Client: The target is a bacterial Smr domain-containing protein: MRRNEHQSKRIKVQDEIRLRQLTVDEALFRLEQYLHDAFMAGLIQVIVIHGKGTGTLRRAIQKVLAEHPLVKSFRLGEYGEGGAGVTIVQLADK

The starting binder is a nanobody, numbered sequentially: QVQLVETGGGLVQPGGSLRLSCTASGFSISYYMMTWYRQAPGKQRELVAVIAAVTRITNYTDSVRGRFTISRDNTKNMVYLQMNSLKPEDTAVYYCNVYGGDSWGQGTQVTVSS

Predicted complex (target, then binder):
């Protein structure tokens, strides 16, 4: 399984990112860095974990996702997916 | 054809300023986080500054924080690096790129010496 060593289960790029305990600006910077890395790695769908909290971080993240050219669509998680504490993101095709 | 062309380098005395420009062609920078790197003789290329695509949030290596400012103009497909309070340690060839990209221009030489 030599091919799996370079491609082994997202060793360098995970299909989820946790954004917490950061200033909003720091979280948004990490979000954009992650979206770039995930897109370049060929991921189709990723999960952004932001928490429920007051909703401030969630709204900031979703505003960026709405404007980001690498994002095709996004929605809040459903029950069993993390609910309002996560946003599910579909990345743009190539 | 993807190209990145860096300009604005030169010889300057310590404490001086330079403004570097990067013109991208063959792709739109609006999709990408953009970077400046530099490489001094005998050293590895190092990241200097990063600017995000949407939020325009910036980050810098510690040695230039407060002295350098990265900016971008997506409509002109250009990235800039304003370098103030230059020090001899800033002497290097400066390159712009897409974050994580492997397509490099010729770079622009910055030399800071008395």
């Amino acid at each position: 399984m030599r091919r799996n060593e370079h491609q082994s289960k997202r060793i360098k790029v995970q299909d989820e990112i946790r954004l917490r305990q950061l200033t909003v600006d720091e979280a948004l910077f990490r979000l954009e860095q992650y979206l770039h890395d995930a897109f370049m790695a060929g991921l189709i769908q990723v999960i952004v974990i932001h928490g429920k909290g007051t909703g401030t971080l969630r709204r900031a993240i979703q505003k960026v996702l709405a404007e980001h050219p690498l994002v095709k669509s996004f929605r809040l998680g459903e029950y069993g997916e993390g609910g309002a504490g996560v946003t599910i993101v579909q990345l743009a095709d190539k | 054809q993807v190209q990145l062309v860096e300009t604005g380098g030169g010889l300057v005395q310590p404490g001086g300023s330079l403004r570097l420009s990067c013109t991208a062609s063959g792709f739109s920078i609006s999709y990408y986080m953009m970077t400046w790197y530099r490489q001094a003789p005998g050293k590895q290329r190092e990241l200097v500054a990063v600017i995000a695509a949407v939020t325009r949030i910036t980050n810098y290596t510690d040695s230039v924080r407060g002295r350098f400012t990265i900016s971008r103009d997506n409509t002109k497909n250009m990235v800039y690096l304003q370098m103030n309070s230059l020090k001899p340690e800033d002497t290097a060839v400066y390159y712009c790129n897409v974050y994580g990209g492997d397509s490099w221009g010729q770079g622009t030489q910055v030399t800071v010496s008395s």

Consultant: All structures and outcomes here are computed predictions, with no experimental measurement behind them.

Client: True or false: Val54Asn makes the nanobody a weaker binder.

Consultant: True, it is predicted to be far weaker. In CDR2, Val54 lies against the target's Glu32, Val64, Glu67 and His68, and its backbone hydrogen-bonds to Glu32. The mutant has no reliable pose, but a polar amide plausibly fits this niche less well than a compact hydrophobic group.

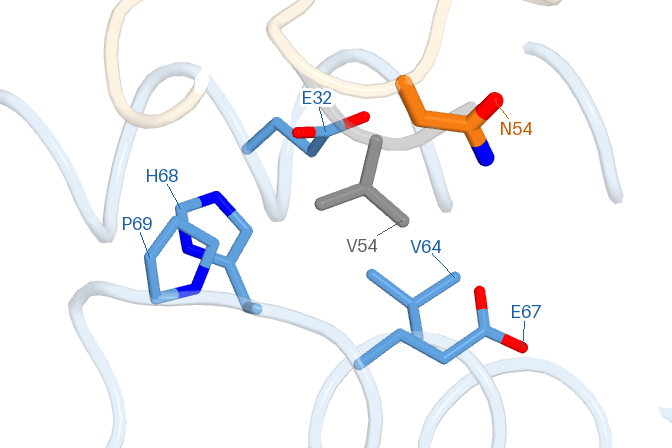
Val54Asn overlaid on the parent pose near target Glu32, Val64, Glu67 and His68, with the old side chain gray, the new one orange and target residues blue. Each close-up shows one of several predicted models, with close polar atoms joined by dashes; the text goes by what most predictions agree on, which may be fewer bonds.

Client: After Ala53Arg, how well does it bind?

Consultant: Probably far less well. Ala53, also in CDR2, makes a backbone hydrogen bond to the target's Glu32. Arginine might seem a good partner for glutamate, but this mutant cannot be placed with confidence. I suspect it is too bulky.

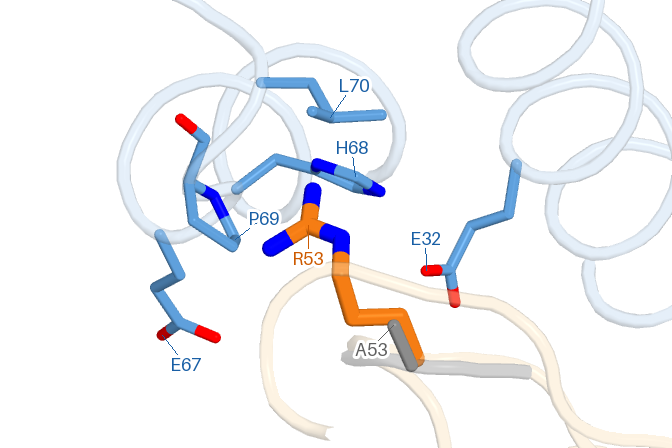
Ala53Arg overlaid on the parent pose near target Glu32, Glu67, His68 and Pro69.

Client: Does Ala52Val strengthen or weaken the complex?

Consultant: It strengthens it in the prediction, so this becomes the parent sequence. Ala52 in CDR2 touches only the target's Glu32, while valine also reaches Phe29, probably burying more nonpolar surface. Elsewhere, the binder's Met33 trades target Glu32 for His36, and its Tyr99 stops packing against Gln33.

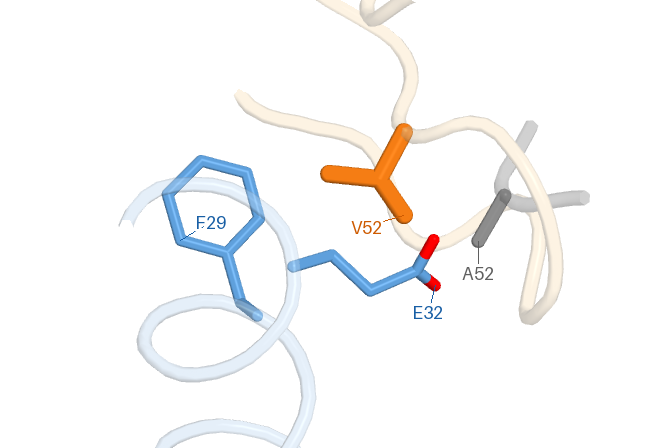
Ala52Val beside target Phe29 and Glu32.

Client: True or false: Tyr31Leu weakens binding.

Consultant: False; predicted binding barely shifts, and the parent sequence stays. In CDR1, either side chain rests on the target's Pro69 and Leu70, suggesting that this nonpolar loop patch needs neither an aromatic ring nor a hydroxyl.

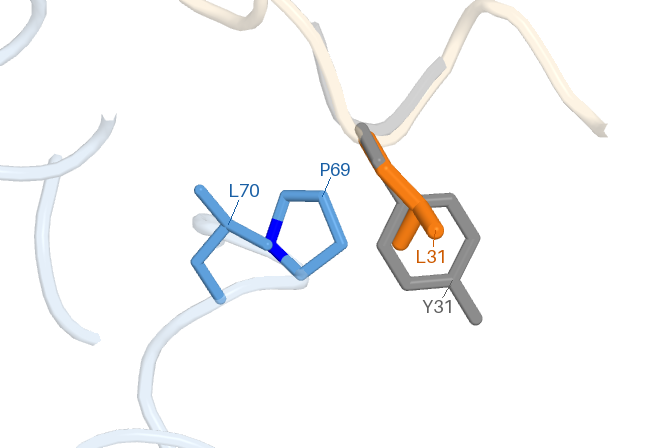
Tyr31Leu beside target Pro69 and Leu70.

Client: How well does the Ala53Val mutant bind?

Consultant: Probably less well than the parent sequence. Valine keeps the backbone hydrogen bond to the target's Glu32 and adds contact with His68 and Pro69. The binder's Tyr99 regains target Gln33, but its Tyr31 loses Leu70. As with arginine, extra bulk here may push the partners out of their best fit.

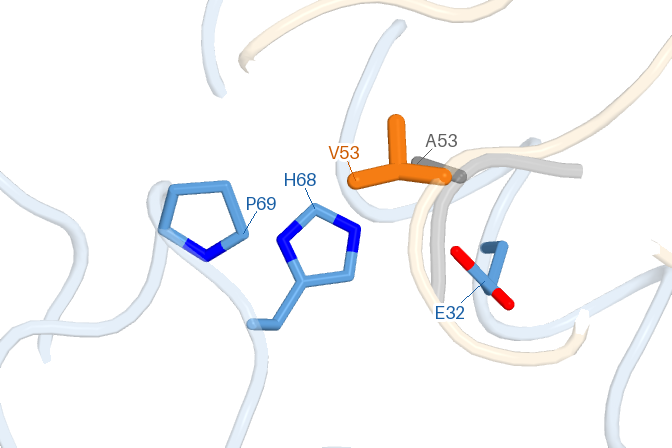
Ala53Val beside target Glu32, His68 and Pro69.

Client: Does Val98Ala strengthen or weaken the complex?

Consultant: It is predicted to weaken it greatly. Val98 in CDR3 only grazes the target's His36, and alanine makes no lasting contact. The binder's Met33 also loses His36, so valine may matter mainly by supporting neighboring binder residues.

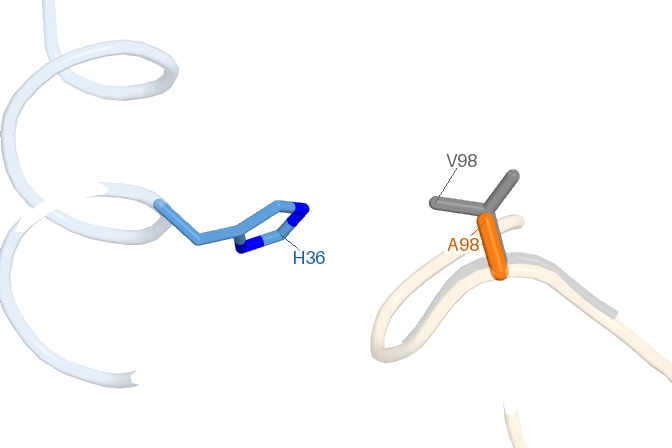
Val98Ala near target His36.

Client: True or false: Tyr32His makes it a weaker binder.

Consultant: True, much weaker by prediction. Tyr32 in CDR1 lies against the target's His36, whereas the mutant finds no dependable pose. Histidine is aromatic too, but perhaps too small and polar to substitute.

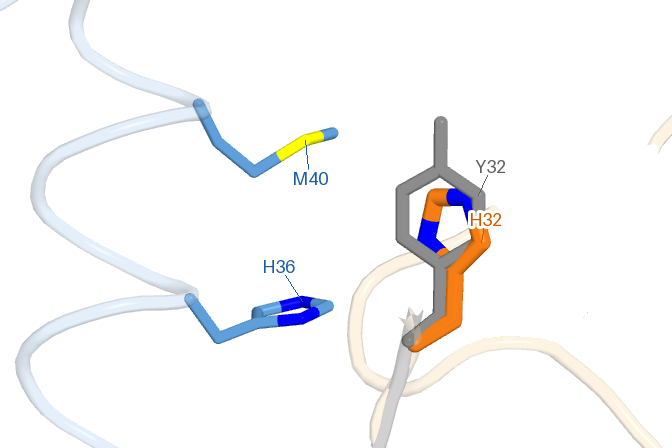
Tyr32His overlaid on the parent pose near target His36 and Met40.

Client: After Arg56Lys, how well does it bind?

Consultant: Probably better, and this is the new parent sequence. Both side chains are positive, and both make only marginal contact from CDR2 with the target's Glu32. The contacts don't explain the gain.

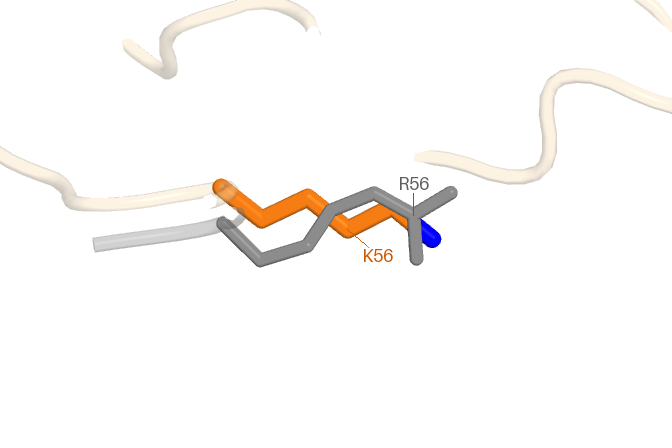
Arg56Lys, with no target residue close enough to be drawn.

Client: Does Ser30Asn strengthen or weaken the complex?

Consultant: Neither, as modelled, so Ser30 stays. This CDR1 position just brushes the target's Pro69 before and after, and seems to tolerate either neutral polar side chain.

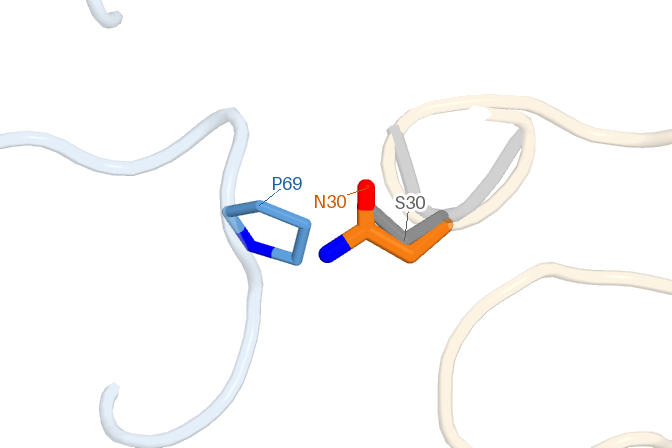
Ser30Asn near target Pro69.

Client: True or false: Tyr32Asp weakens binding.

Consultant: True, and the predicted loss is large. In the current parent sequence, Tyr32 contacts both His36 and Phe39 of the target. With aspartate, no trustworthy pose emerges. A short, charged group is presumably a poor replacement for a broad ring against aromatic partners.

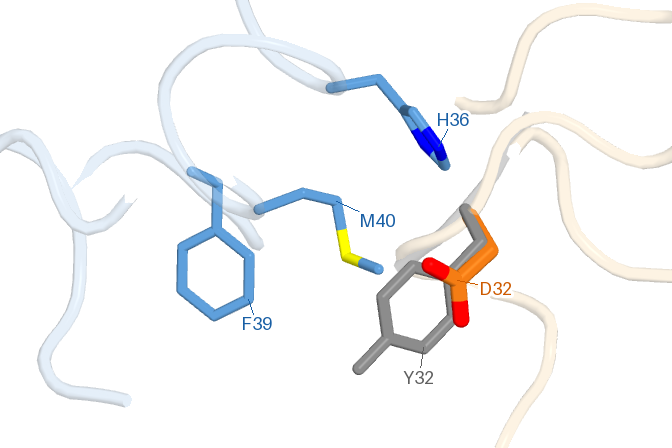
Tyr32Asp overlaid on the parent pose near target His36, Phe39 and Met40.

Client: And after Tyr31His, how well does it bind?

Consultant: Probably less well. Histidine touches the target's Pro69 and Leu70 just as tyrosine does. Since leucine is tolerated, the likely cost is putting a more polar group against that hydrophobic patch.

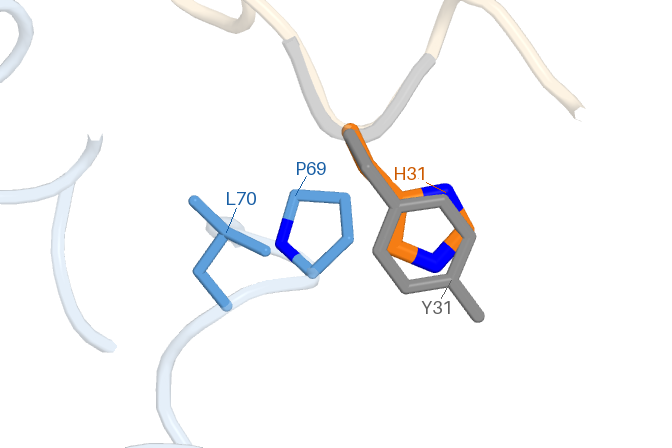
Tyr31His beside target Pro69 and Leu70.

Client: Does Ser30Asp strengthen or weaken the complex?

Consultant: It weakens it in the prediction. The glancing contact with the target's Pro69 is unchanged and offers no explanation. The similarly sized asparagine is harmless, which points to the negative charge.

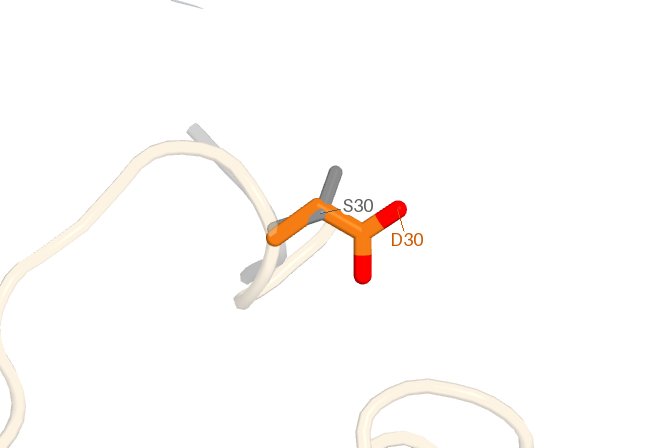
Ser30Asp, with no target residue close enough to be drawn.

Client: True or false: Tyr32Ala makes it a weaker binder.

Consultant: True, expected binding drops sharply. Alanine keeps neither of tyrosine's contacts with target His36 and Phe39, and the binder's Met33 loses a backbone hydrogen bond to His36. Together with histidine and aspartate, this suggests the large ring both supplies contact and steadies its neighbor.

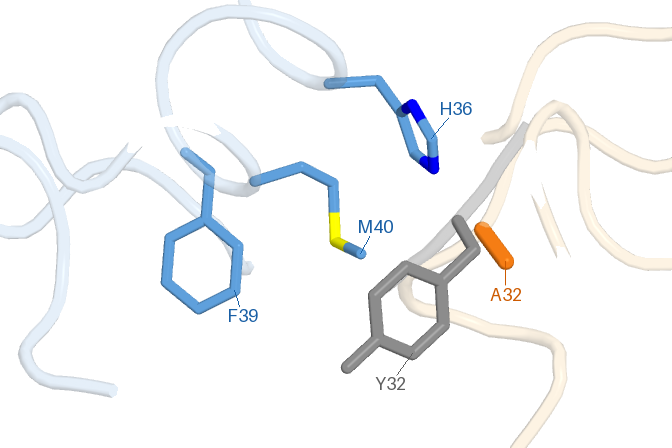
Tyr32Ala near target His36, Phe39 and Met40.

Client: After Ile57Pro, how well does it bind?

Consultant: Probably much less well. Ile57 in CDR2 covers the target's Asp25, Leu28 and Phe29 along a helix, while the mutant's position is uncertain. Proline has less hydrophobic reach and no backbone NH, so it could both sacrifice packing and distort the binder.

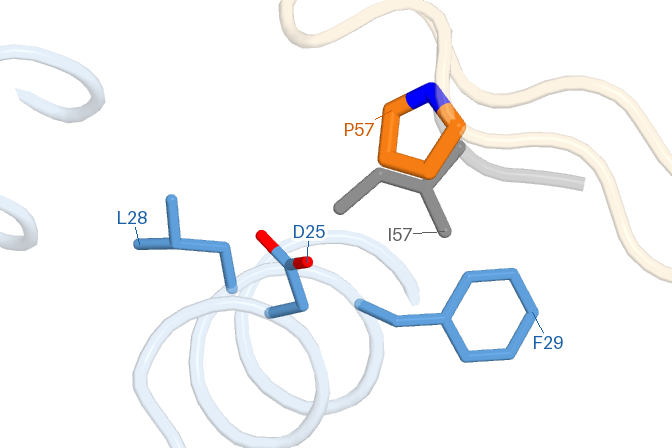
Ile57Pro overlaid on the parent pose near target Asp25, Leu28 and Phe29.

Client: Does Val98Phe strengthen or weaken the complex?

Consultant: It is computed to weaken it severely. Where valine skims the target's His36, phenylalanine reaches Met40, yet that new contact does not pay off. With alanine also faring badly, this position appears to need something close to valine's size.

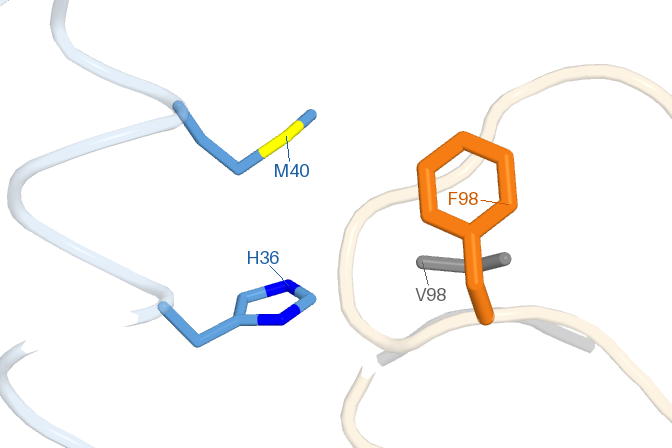
Val98Phe near target His36 and Met40.

Client: True or false: Tyr31Pro weakens binding.

Consultant: False, predicted binding gets stronger, and this becomes the parent sequence. Proline keeps tyrosine's contacts with the target's Pro69 and Leu70. Leucine is also nonpolar and brings no gain, so proline's advantage may come from holding CDR1 in a suitable shape.

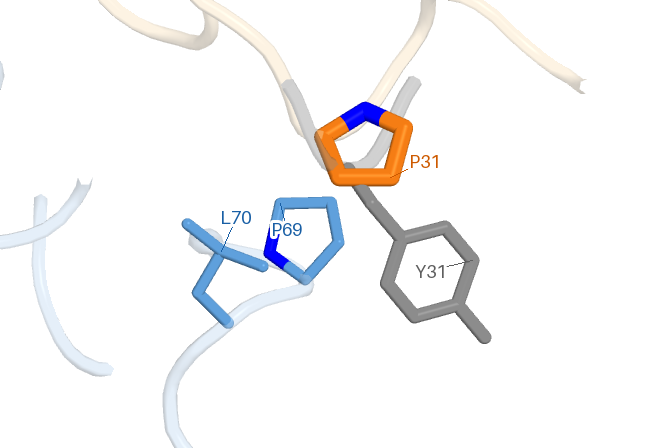
Tyr31Pro beside target Pro69 and Leu70.

Client: After Val54Arg, how well does it bind?

Consultant: Probably far less well. Valine nestles among the target's Glu32, Val64, Glu67 and His68, whereas the arginine mutant has no convincing pose despite the nearby glutamates. Taken with asparagine, that suggests this niche prefers a compact, nonpolar occupant.

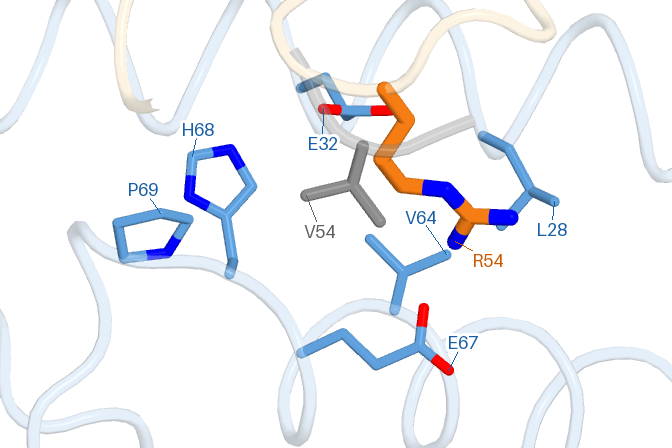
Val54Arg overlaid on the parent pose near target Glu32, Val64, Glu67 and His68.

Client: Which design comes out best?

Consultant: Tyr31Pro/Ala52Val/Arg56Lys, which has a confidently modelled interface and is predicted to bind far better than the starting nanobody: QVQLVETGGGLVQPGGSLRLSCTASGFSISPYMMTWYRQAPGKQRELVAVIVAVTKITNYTDSVRGRFTISRDNTKNMVYLQMNSLKPEDTAVYYCNVYGGDSWGQGTQVTVSS

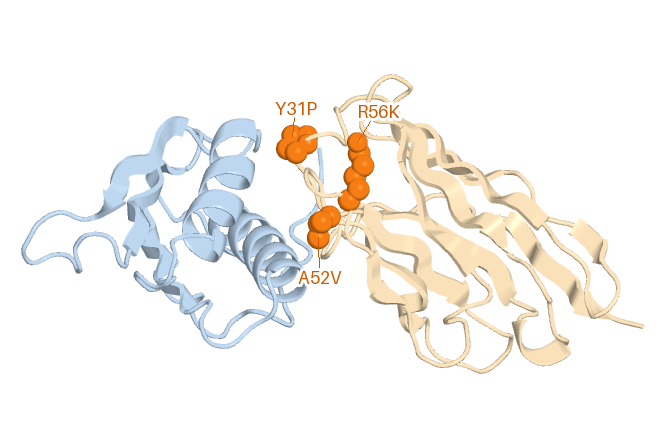
The final complex, with the target pale blue, the binder pale orange and the side chains changed from the start as orange spheres.

Client: So what does this target want from a binder?

Consultant: The predictions favor close, largely nonpolar packing along the target helix from Asp25 to Phe39, with hydrogen bonds to Glu32 and His36. Target Phe29 is covered by the binder's Met33, Val50, Val52, Ile57 and Asn59. Target Glu32 bonds with the backbone of binder residues 53 to 55 and with the Thr55 side chain. Target His36 meets the binder's Tyr32, Met33 and Tyr99. Of these, Met33, Val50, Thr55, Asn59 and Tyr99 are untested by mutation.

On the binder, the favored side chains are valine at 52, 54 and 98, a small alanine at 53, a large tyrosine ring at 32 and isoleucine at 57. Proline does best at 31, against target Pro69 and Leu70. Lysine beats arginine at 56 for unclear reasons, and 30 accepts serine or asparagine.

The predictions argue against added bulk at 53, polar or charged groups at 54, smaller replacements at 32, histidine at 31, negative charge at 30, proline at 57, and shrinking or enlarging 98. Neither an extra contact nor an opposite charge nearby guarantees better predicted binding.